Editing a nanobody against a Nonomuraea polyketide cyclase family protein

The target was a protein from Nonomuraea annotated as polyketide cyclase / dehydrase and lipid transport.

Target sequence, possibly a single domain: MYAYEHALDTTAPAAAVWARYAAVNDWTAWDTGLLQVDLEGPFEVGTEGTMTPAGQHTVRFRIVELVTNELFTDETVVAGMTLRFIHRLTETETGTRVVHRVEITGPGAEQIGPAVTSDVPEAMAALVKLAEES

Starting nanobody, numbered sequentially along the chain: QVQLVESGGGLVQAGDSLRLSCAASGLTFPAYFMGWFRQAPGREREFVASIKRNGTPGYGTDSVKGRFAISRDNAKNTMYLQMNSLKPEDTAVYYCAALRSTYLSSALFYWGQGTQVTVSS

Every structure and every effect on binding described here was computed rather than measured.

The first candidate changed Phe33 to Ile in CDR1 and Tyr59 to Phe in CDR2. Predicted affinity after these edits stood below that of the starting design. Phe33 had rested against the target's Gln111, Ile112 and Ala115, whereas the smaller isoleucine reached only Ala115. Position 59 merely grazed the target's Gln111 with either ring. Reduced coverage of this target helix was the likelier cause, although the edits were not tested separately. The starting design remained the current lead.

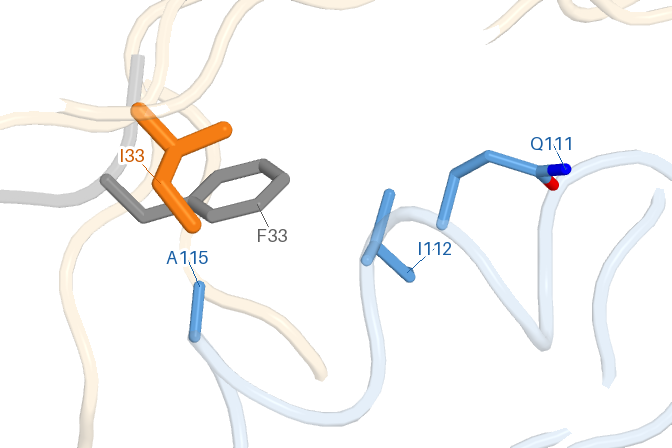
Phe33 to Ile beside the target's Gln111, Ile112 and Ala115, with the old side chain in gray, the new one in orange and target residues in blue. Only one of the repeated predictions is pictured each time, with dashes for its possible hydrogen bonds; the discussion ignores those that don't recur across predictions.

The next candidate changed Ser101 to Thr and Tyr103 to Phe, both in CDR3. The prediction for this pair was improved binding to the target. Thr101 kept the hydrogen bond to the backbone of the target's Val116 and, with its extra methyl group, also packed against Asp119 and Val120. Phe103 gave up the tyrosine's hydrogen bond to the backbone of the target's Trp30 and its contact with Ala123. It lay against the target's Trp30, Asp31, Ala126, Leu127 and Leu130, and its backbone bonded to Asp31. Both edits plausibly suited a largely nonpolar surface, and both were carried forward.

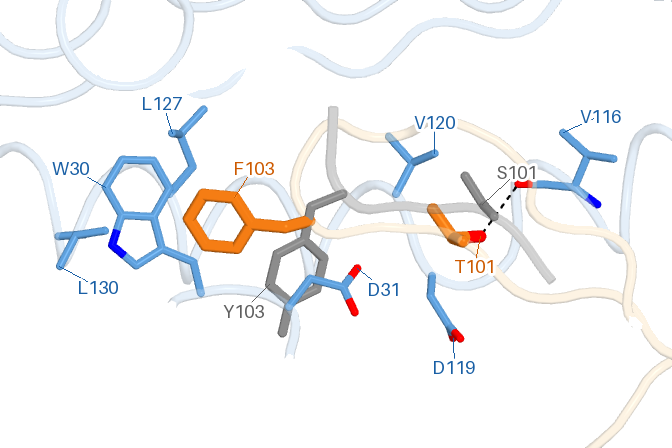
Ser101 to Thr and Tyr103 to Phe among the target's Trp30, Asp31, Val116, Asp119, Val120, Leu127 and Leu130.

When Leu99 to Ile and Ser106 to Asn were added in CDR3, modelled binding improved. Position 99 moved its contact from the target's Ile112 to Ala115 and Val116. Ser106 had touched the target's Phe85, and the longer asparagine kept that contact, reached Met51 and formed a hydrogen bond with Asp74. Nearby, the binder's Phe33 traded the target's Ile112 for Pro114 and Ser118. An amide seemed well suited to a site that mixes nonpolar side chains with a carboxylate, but the gain belonged to the pair. This candidate became the current lead.

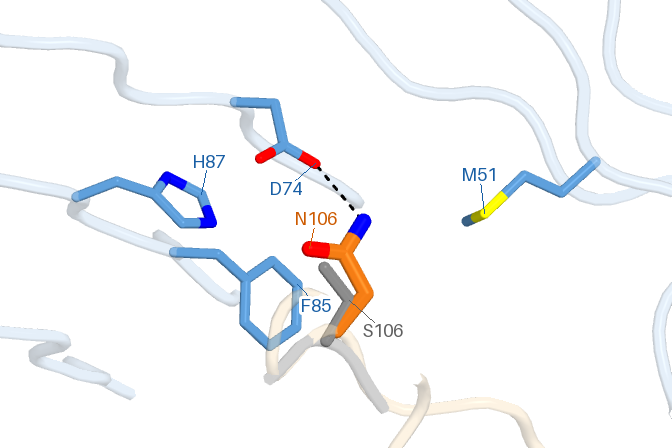
Ser106 to Asn with the target's Met51, Asp74, Phe85 and His87.

The candidate carrying Leu104 to Phe alone, in CDR3, was predicted to perform about on par with the current lead. Leucine had nestled against the target's Tyr21, Trp27 and Leu127. Phenylalanine retained only Trp27 of these, while the hydrogen bond from its backbone to the target's His87 survived. The site apparently accepted either hydrophobic side chain, and the edit was not kept in this round.

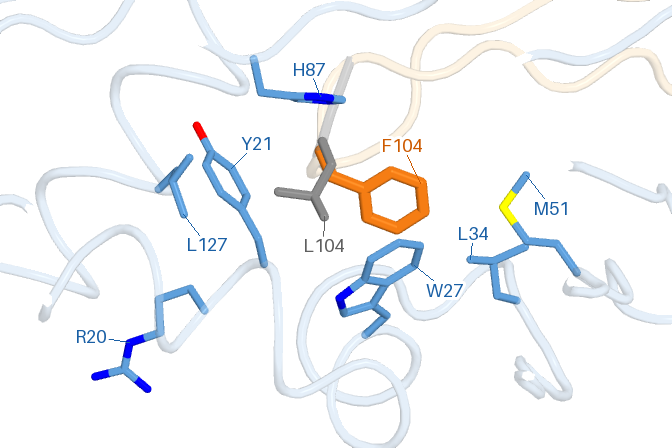
Leu104 to Phe with nearby target residues, including Tyr21, Trp27, His87 and Leu127.

In the candidate with Ser105 to Gly, one step further along CDR3, predicted binding was essentially preserved. Serine had formed a hydrogen bond with the target's His100 and packed against His100 and Val120. Glycine, which has no side chain, only brushed the target's Phe85 and Val102. This suggested that the serine's hydrogen bond added little overall, as can happen when a polar group must shed water to form one. The current lead kept its serine.

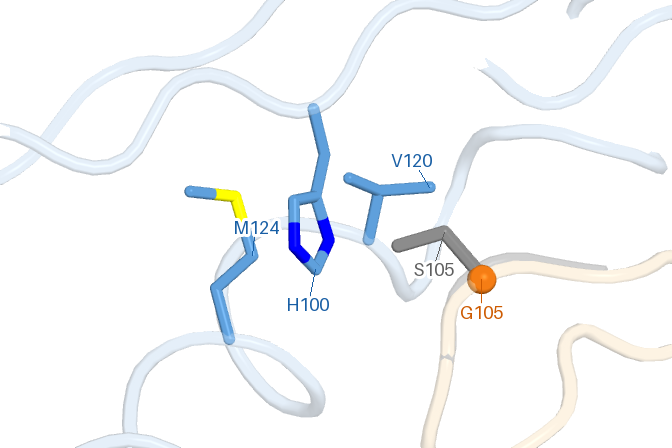
Ser105 to Gly near the target's His100, Val120 and Met124.

Another CDR3 candidate combined Ile99 to Lys with Ser105 to Met. Predicted affinity after these edits stood far below that of the current lead. The complex could not be modelled reliably, so there were no new contacts to interpret. On general grounds, lysine would have brought a charge to where isoleucine met the target's nonpolar Ala115 and Val116, and methionine would have needed much more room than serine beside the target's His100. Either could have been responsible, and both were discarded.

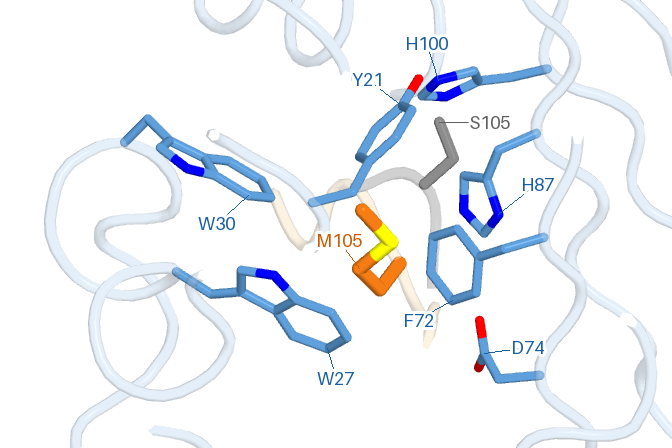
Ser105 to Met with the target's Tyr21, Trp27, Trp30, Phe72, Asp74, His87 and His100.

For Asn106 to His, a single CDR3 edit, the prediction was largely unaltered binding. Histidine reproduced the asparagine's contacts with the target's Met51 and Phe85 and its hydrogen bond to Asp74, and added packing against Trp27 and Asp74. Both side chains are polar and carry a hydrogen bond donor at a similar reach, which may explain why one could stand in for the other. The extra packing brought no evident benefit, and Asn106 stayed.

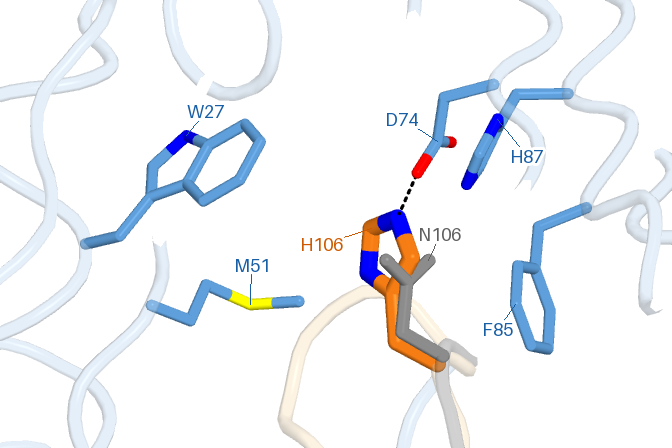
Asn106 to His among the target's Trp27, Met51, Asp74, Phe85 and His87.

With Ser50 to Tyr in CDR2 and Tyr110 to Arg in CDR3, computed binding suffered badly. Tyr50 pressed against the target's Gln111, which serine had hardly reached. Tyr110 had covered the target's Pro53 and Gln56, but arginine held only Gln56. Elsewhere, the binder's Phe33, Phe37 and Phe47 lost contact with the target's Pro114, Met81 and Gly108, respectively. Aromatic rings pack well on proline, so losing the ring at 110 may have been costly, or the bulk at 50 may have nudged the nanobody out of place. Neither edit was kept.

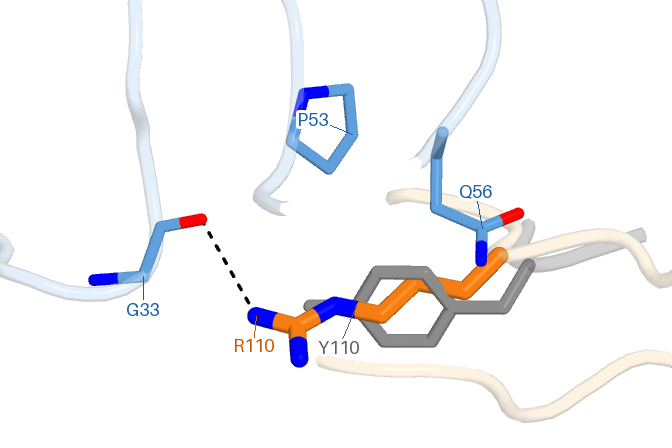
Tyr110 to Arg beside the target's Gly33, Pro53 and Gln56.

The candidate with Thr101 to Ser and Asn106 to Ser restored two starting residues in CDR3, and it was predicted to perform far worse than the current lead. Ser101 still bonded to the backbone of the target's Val116 but no longer reached Val120. Ser106 touched the target's Met51 and lost both Phe85 and the bond to Asp74. The binder's Ser105 also lost its bond to the target's His100. Serine seemed too small for at least one of the edited sites, so Thr101 and Asn106 were retained.

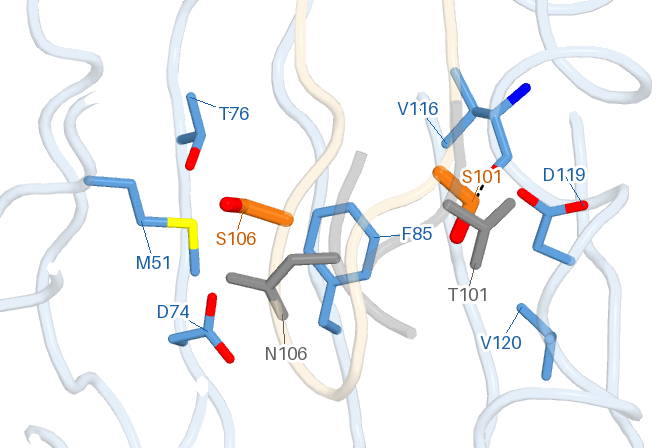
Thr101 to Ser and Asn106 to Ser with target residues including Met51, Asp74, Phe85, Val116, Asp119 and Val120.

In the candidate pairing Leu104 to Phe with Leu108 to Ile, both in CDR3, predicted binding was enhanced. Phe104 now kept the leucine's contacts with the target's Tyr21, Trp27 and Leu127, added Arg20 and Trp30, and preserved the backbone bond to His87. Ile108 touched the target's Leu34 and Pro53, just as leucine had. Because Phe104 alone had made little difference to the same lead, the edit at 108 evidently mattered in this combination. Its branched shape may have helped the loop seat the ring among the target's aromatic residues, though Ile108 was never tested alone. Both edits entered the current lead.

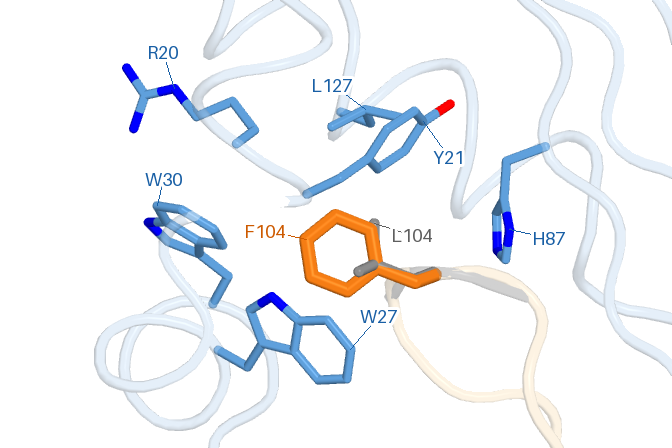
Leu104 to Phe among the target's Arg20, Tyr21, Trp27, Trp30, His87 and Leu127.

Expected affinity after Ser50 to Asn in CDR2 and Tyr110 to Ser in CDR3 stood below that of the current lead. In that lead, Ser50 formed a hydrogen bond with the backbone of the target's Gln111, and asparagine kept it while adding some packing. Ser110 stayed in touch with the target's Gln56 but lost Pro53, as arginine had. This again pointed to the value of a ring against the proline, with the caveat that position 50 had changed on both occasions. The edits were dropped.

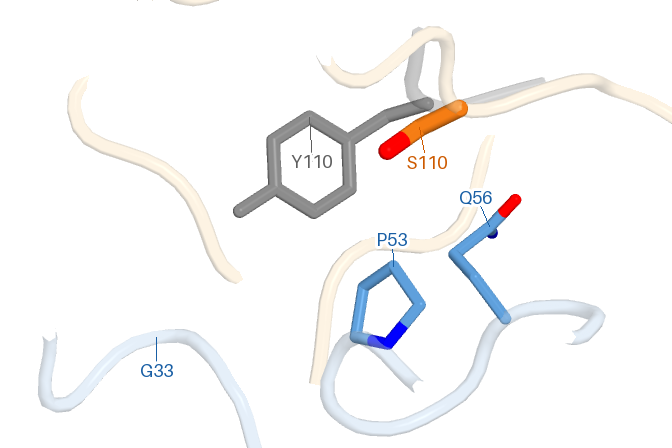
Tyr110 to Ser beside the target's Gly33, Pro53 and Gln56.

The next candidate changed Ile99 to Trp and Asn106 to Phe in CDR3. The prediction for it was severely impaired binding. Trp99 touched the target's Ala115 and Val116 but lost Ile112, which isoleucine reached in the current lead. Phe106 lay against the target's Trp27, Met51 and Asp74, without the Phe85 contact or the hydrogen bond. The binder's Phe33 and Lys52 also came away from the target's Pro114. The large rings may have crowded the interface, and a nonpolar ring is a poor neighbour for a carboxylate. The current lead was unchanged.

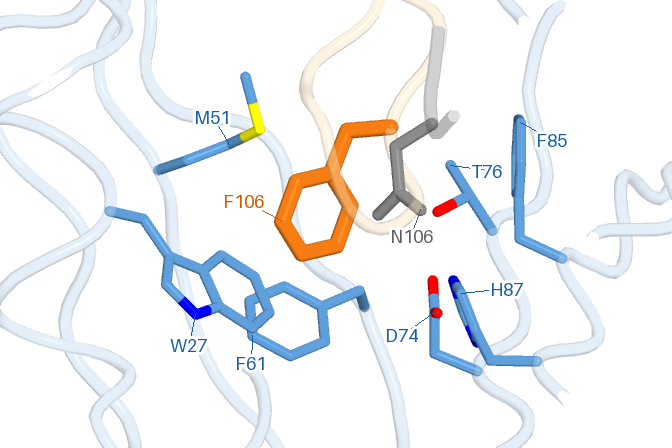
Asn106 to Phe with target residues including Trp27, Met51, Asp74 and Phe85.

With the single CDR3 edit Thr102 to Gly, modelled binding improved. The contacts did not explain why. Both residues only skimmed the target's Asp31 and Ala123, while the binder's Asn106 lost its bond to the target's Asp74 and the binder's Phe109 lost contact with the target's Ile112. Glycine can adopt backbone angles that are difficult for threonine, so it may have eased strain in the loop. The edit was carried forward.

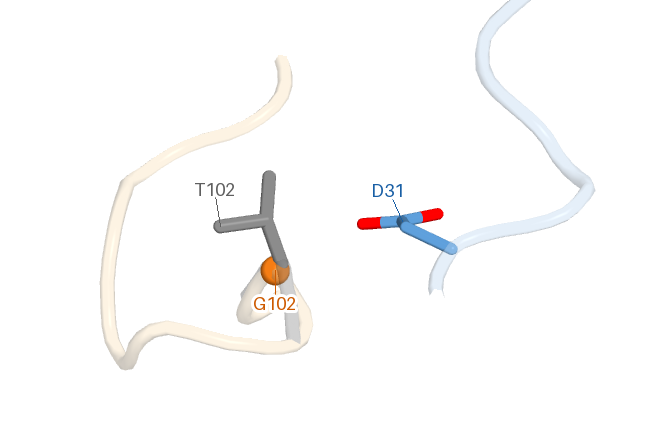
Thr102 to Gly near the target's Asp31.

The candidate with Ser105 to Trp and Phe109 to Leu, both in CDR3, was predicted to perform far worse than the current lead. Tryptophan packed against the target's Phe85, His87 and His100 and bonded to His87, but gave up the serine's bond to His100 and contact with Val120. Leu109 kept the phenylalanine's contact with the target's Val78. Further away, the binder's Gln1, Glu44 and Lys52 lost contacts with the target's Gly55, Gly80 and Pro114, respectively. A bulky residue at 105 may have gained local contacts at the expense of the overall fit, though a cost from Leu109 could not be excluded. Both edits were rejected.

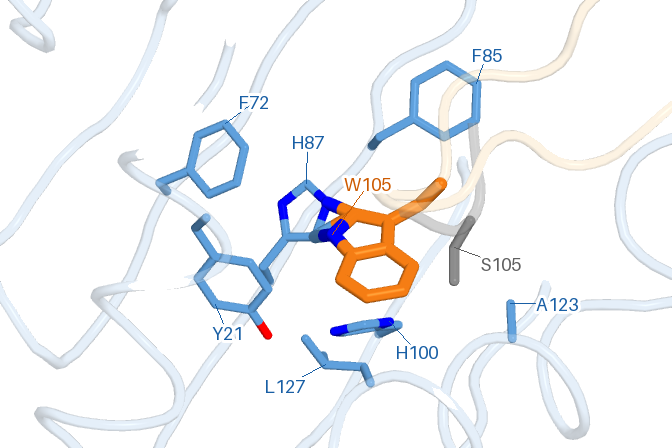
Ser105 to Trp with target residues including Tyr21, Phe72, Phe85, His87 and His100.

In the candidate with Ser105 to Ala and Asn106 to Ser, neighbours in CDR3, predicted binding was diminished. Ala105 lost the serine's contacts with the target's His100 and Val120 and made only glancing ones with Phe85 and His87. Ser106 touched the target's Met51 in place of Phe85. Since glycine had been tolerated at 105, shortening residue 106 was the more likely cause. The current lead already lacked the bond to the target's Asp74, so asparagine may have mattered for its size and shape. Neither edit was kept.

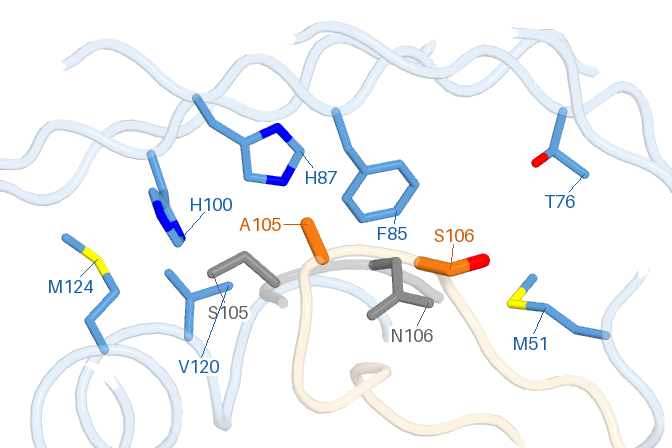
Ser105 to Ala and Asn106 to Ser with target residues including Met51, Phe85, His87, His100 and Val120.

The best design overall was the one that emerged from Thr102 to Gly. It also carried Leu99 to Ile, Ser101 to Thr, Tyr103 to Phe, Leu104 to Phe, Ser106 to Asn and Leu108 to Ile, all in CDR3. It was predicted to bind far better than the starting nanobody, and its interface was modelled with confidence.

Final sequence: QVQLVESGGGLVQAGDSLRLSCAASGLTFPAYFMGWFRQAPGREREFVASIKRNGTPGYGTDSVKGRFAISRDNAKNTMYLQMNSLKPEDTAVYYCAAIRTGFFSNAIFYWGQGTQVTVSS

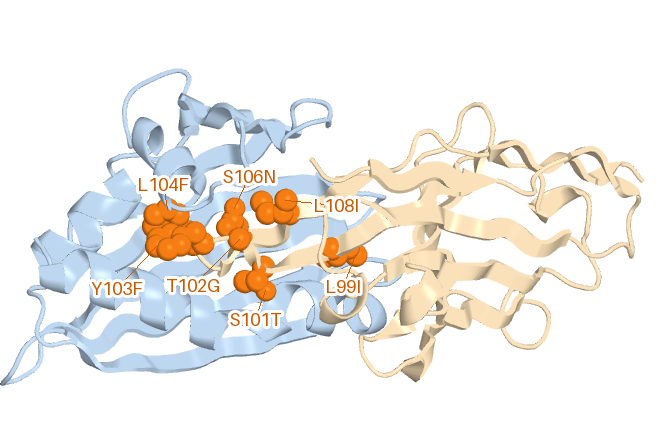
The whole final complex, with the target in pale blue, the binder in pale orange and the side chains that differ from the start as orange spheres.

For this target, the predictions favored a binder with a largely hydrophobic, closely fitted CDR3. Phe103 and Phe104 carried the contact with the aromatic and aliphatic surface around the target's Tyr21, Trp27, Trp30 and Leu127. Medium-sized branched side chains suited the flanks, with Ile99 and Thr101 along the target's helical stretch from Ile112 to Val120, and Ile108 against the target's Leu34 and Pro53. Glycine was preferred to threonine at binder position 102. Position 105 accepted the small serine or glycine, and position 106 did best with a medium-sized polar residue, asparagine or histidine. The binder's Arg53 and Arg100 formed salt bridges with the target's Asp119 and Asp31, respectively, although no edit tested their worth.

The predictions also favored keeping the binder's aromatic Phe33 against the target's Ala115 and its Tyr110 against the target's Pro53. They disfavored candidates with a charge or a large ring at binder position 99, bulk at 105, or serine or phenylalanine at 106. All of these cautions came from paired edits, so they applied more firmly to the combinations than to any single residue.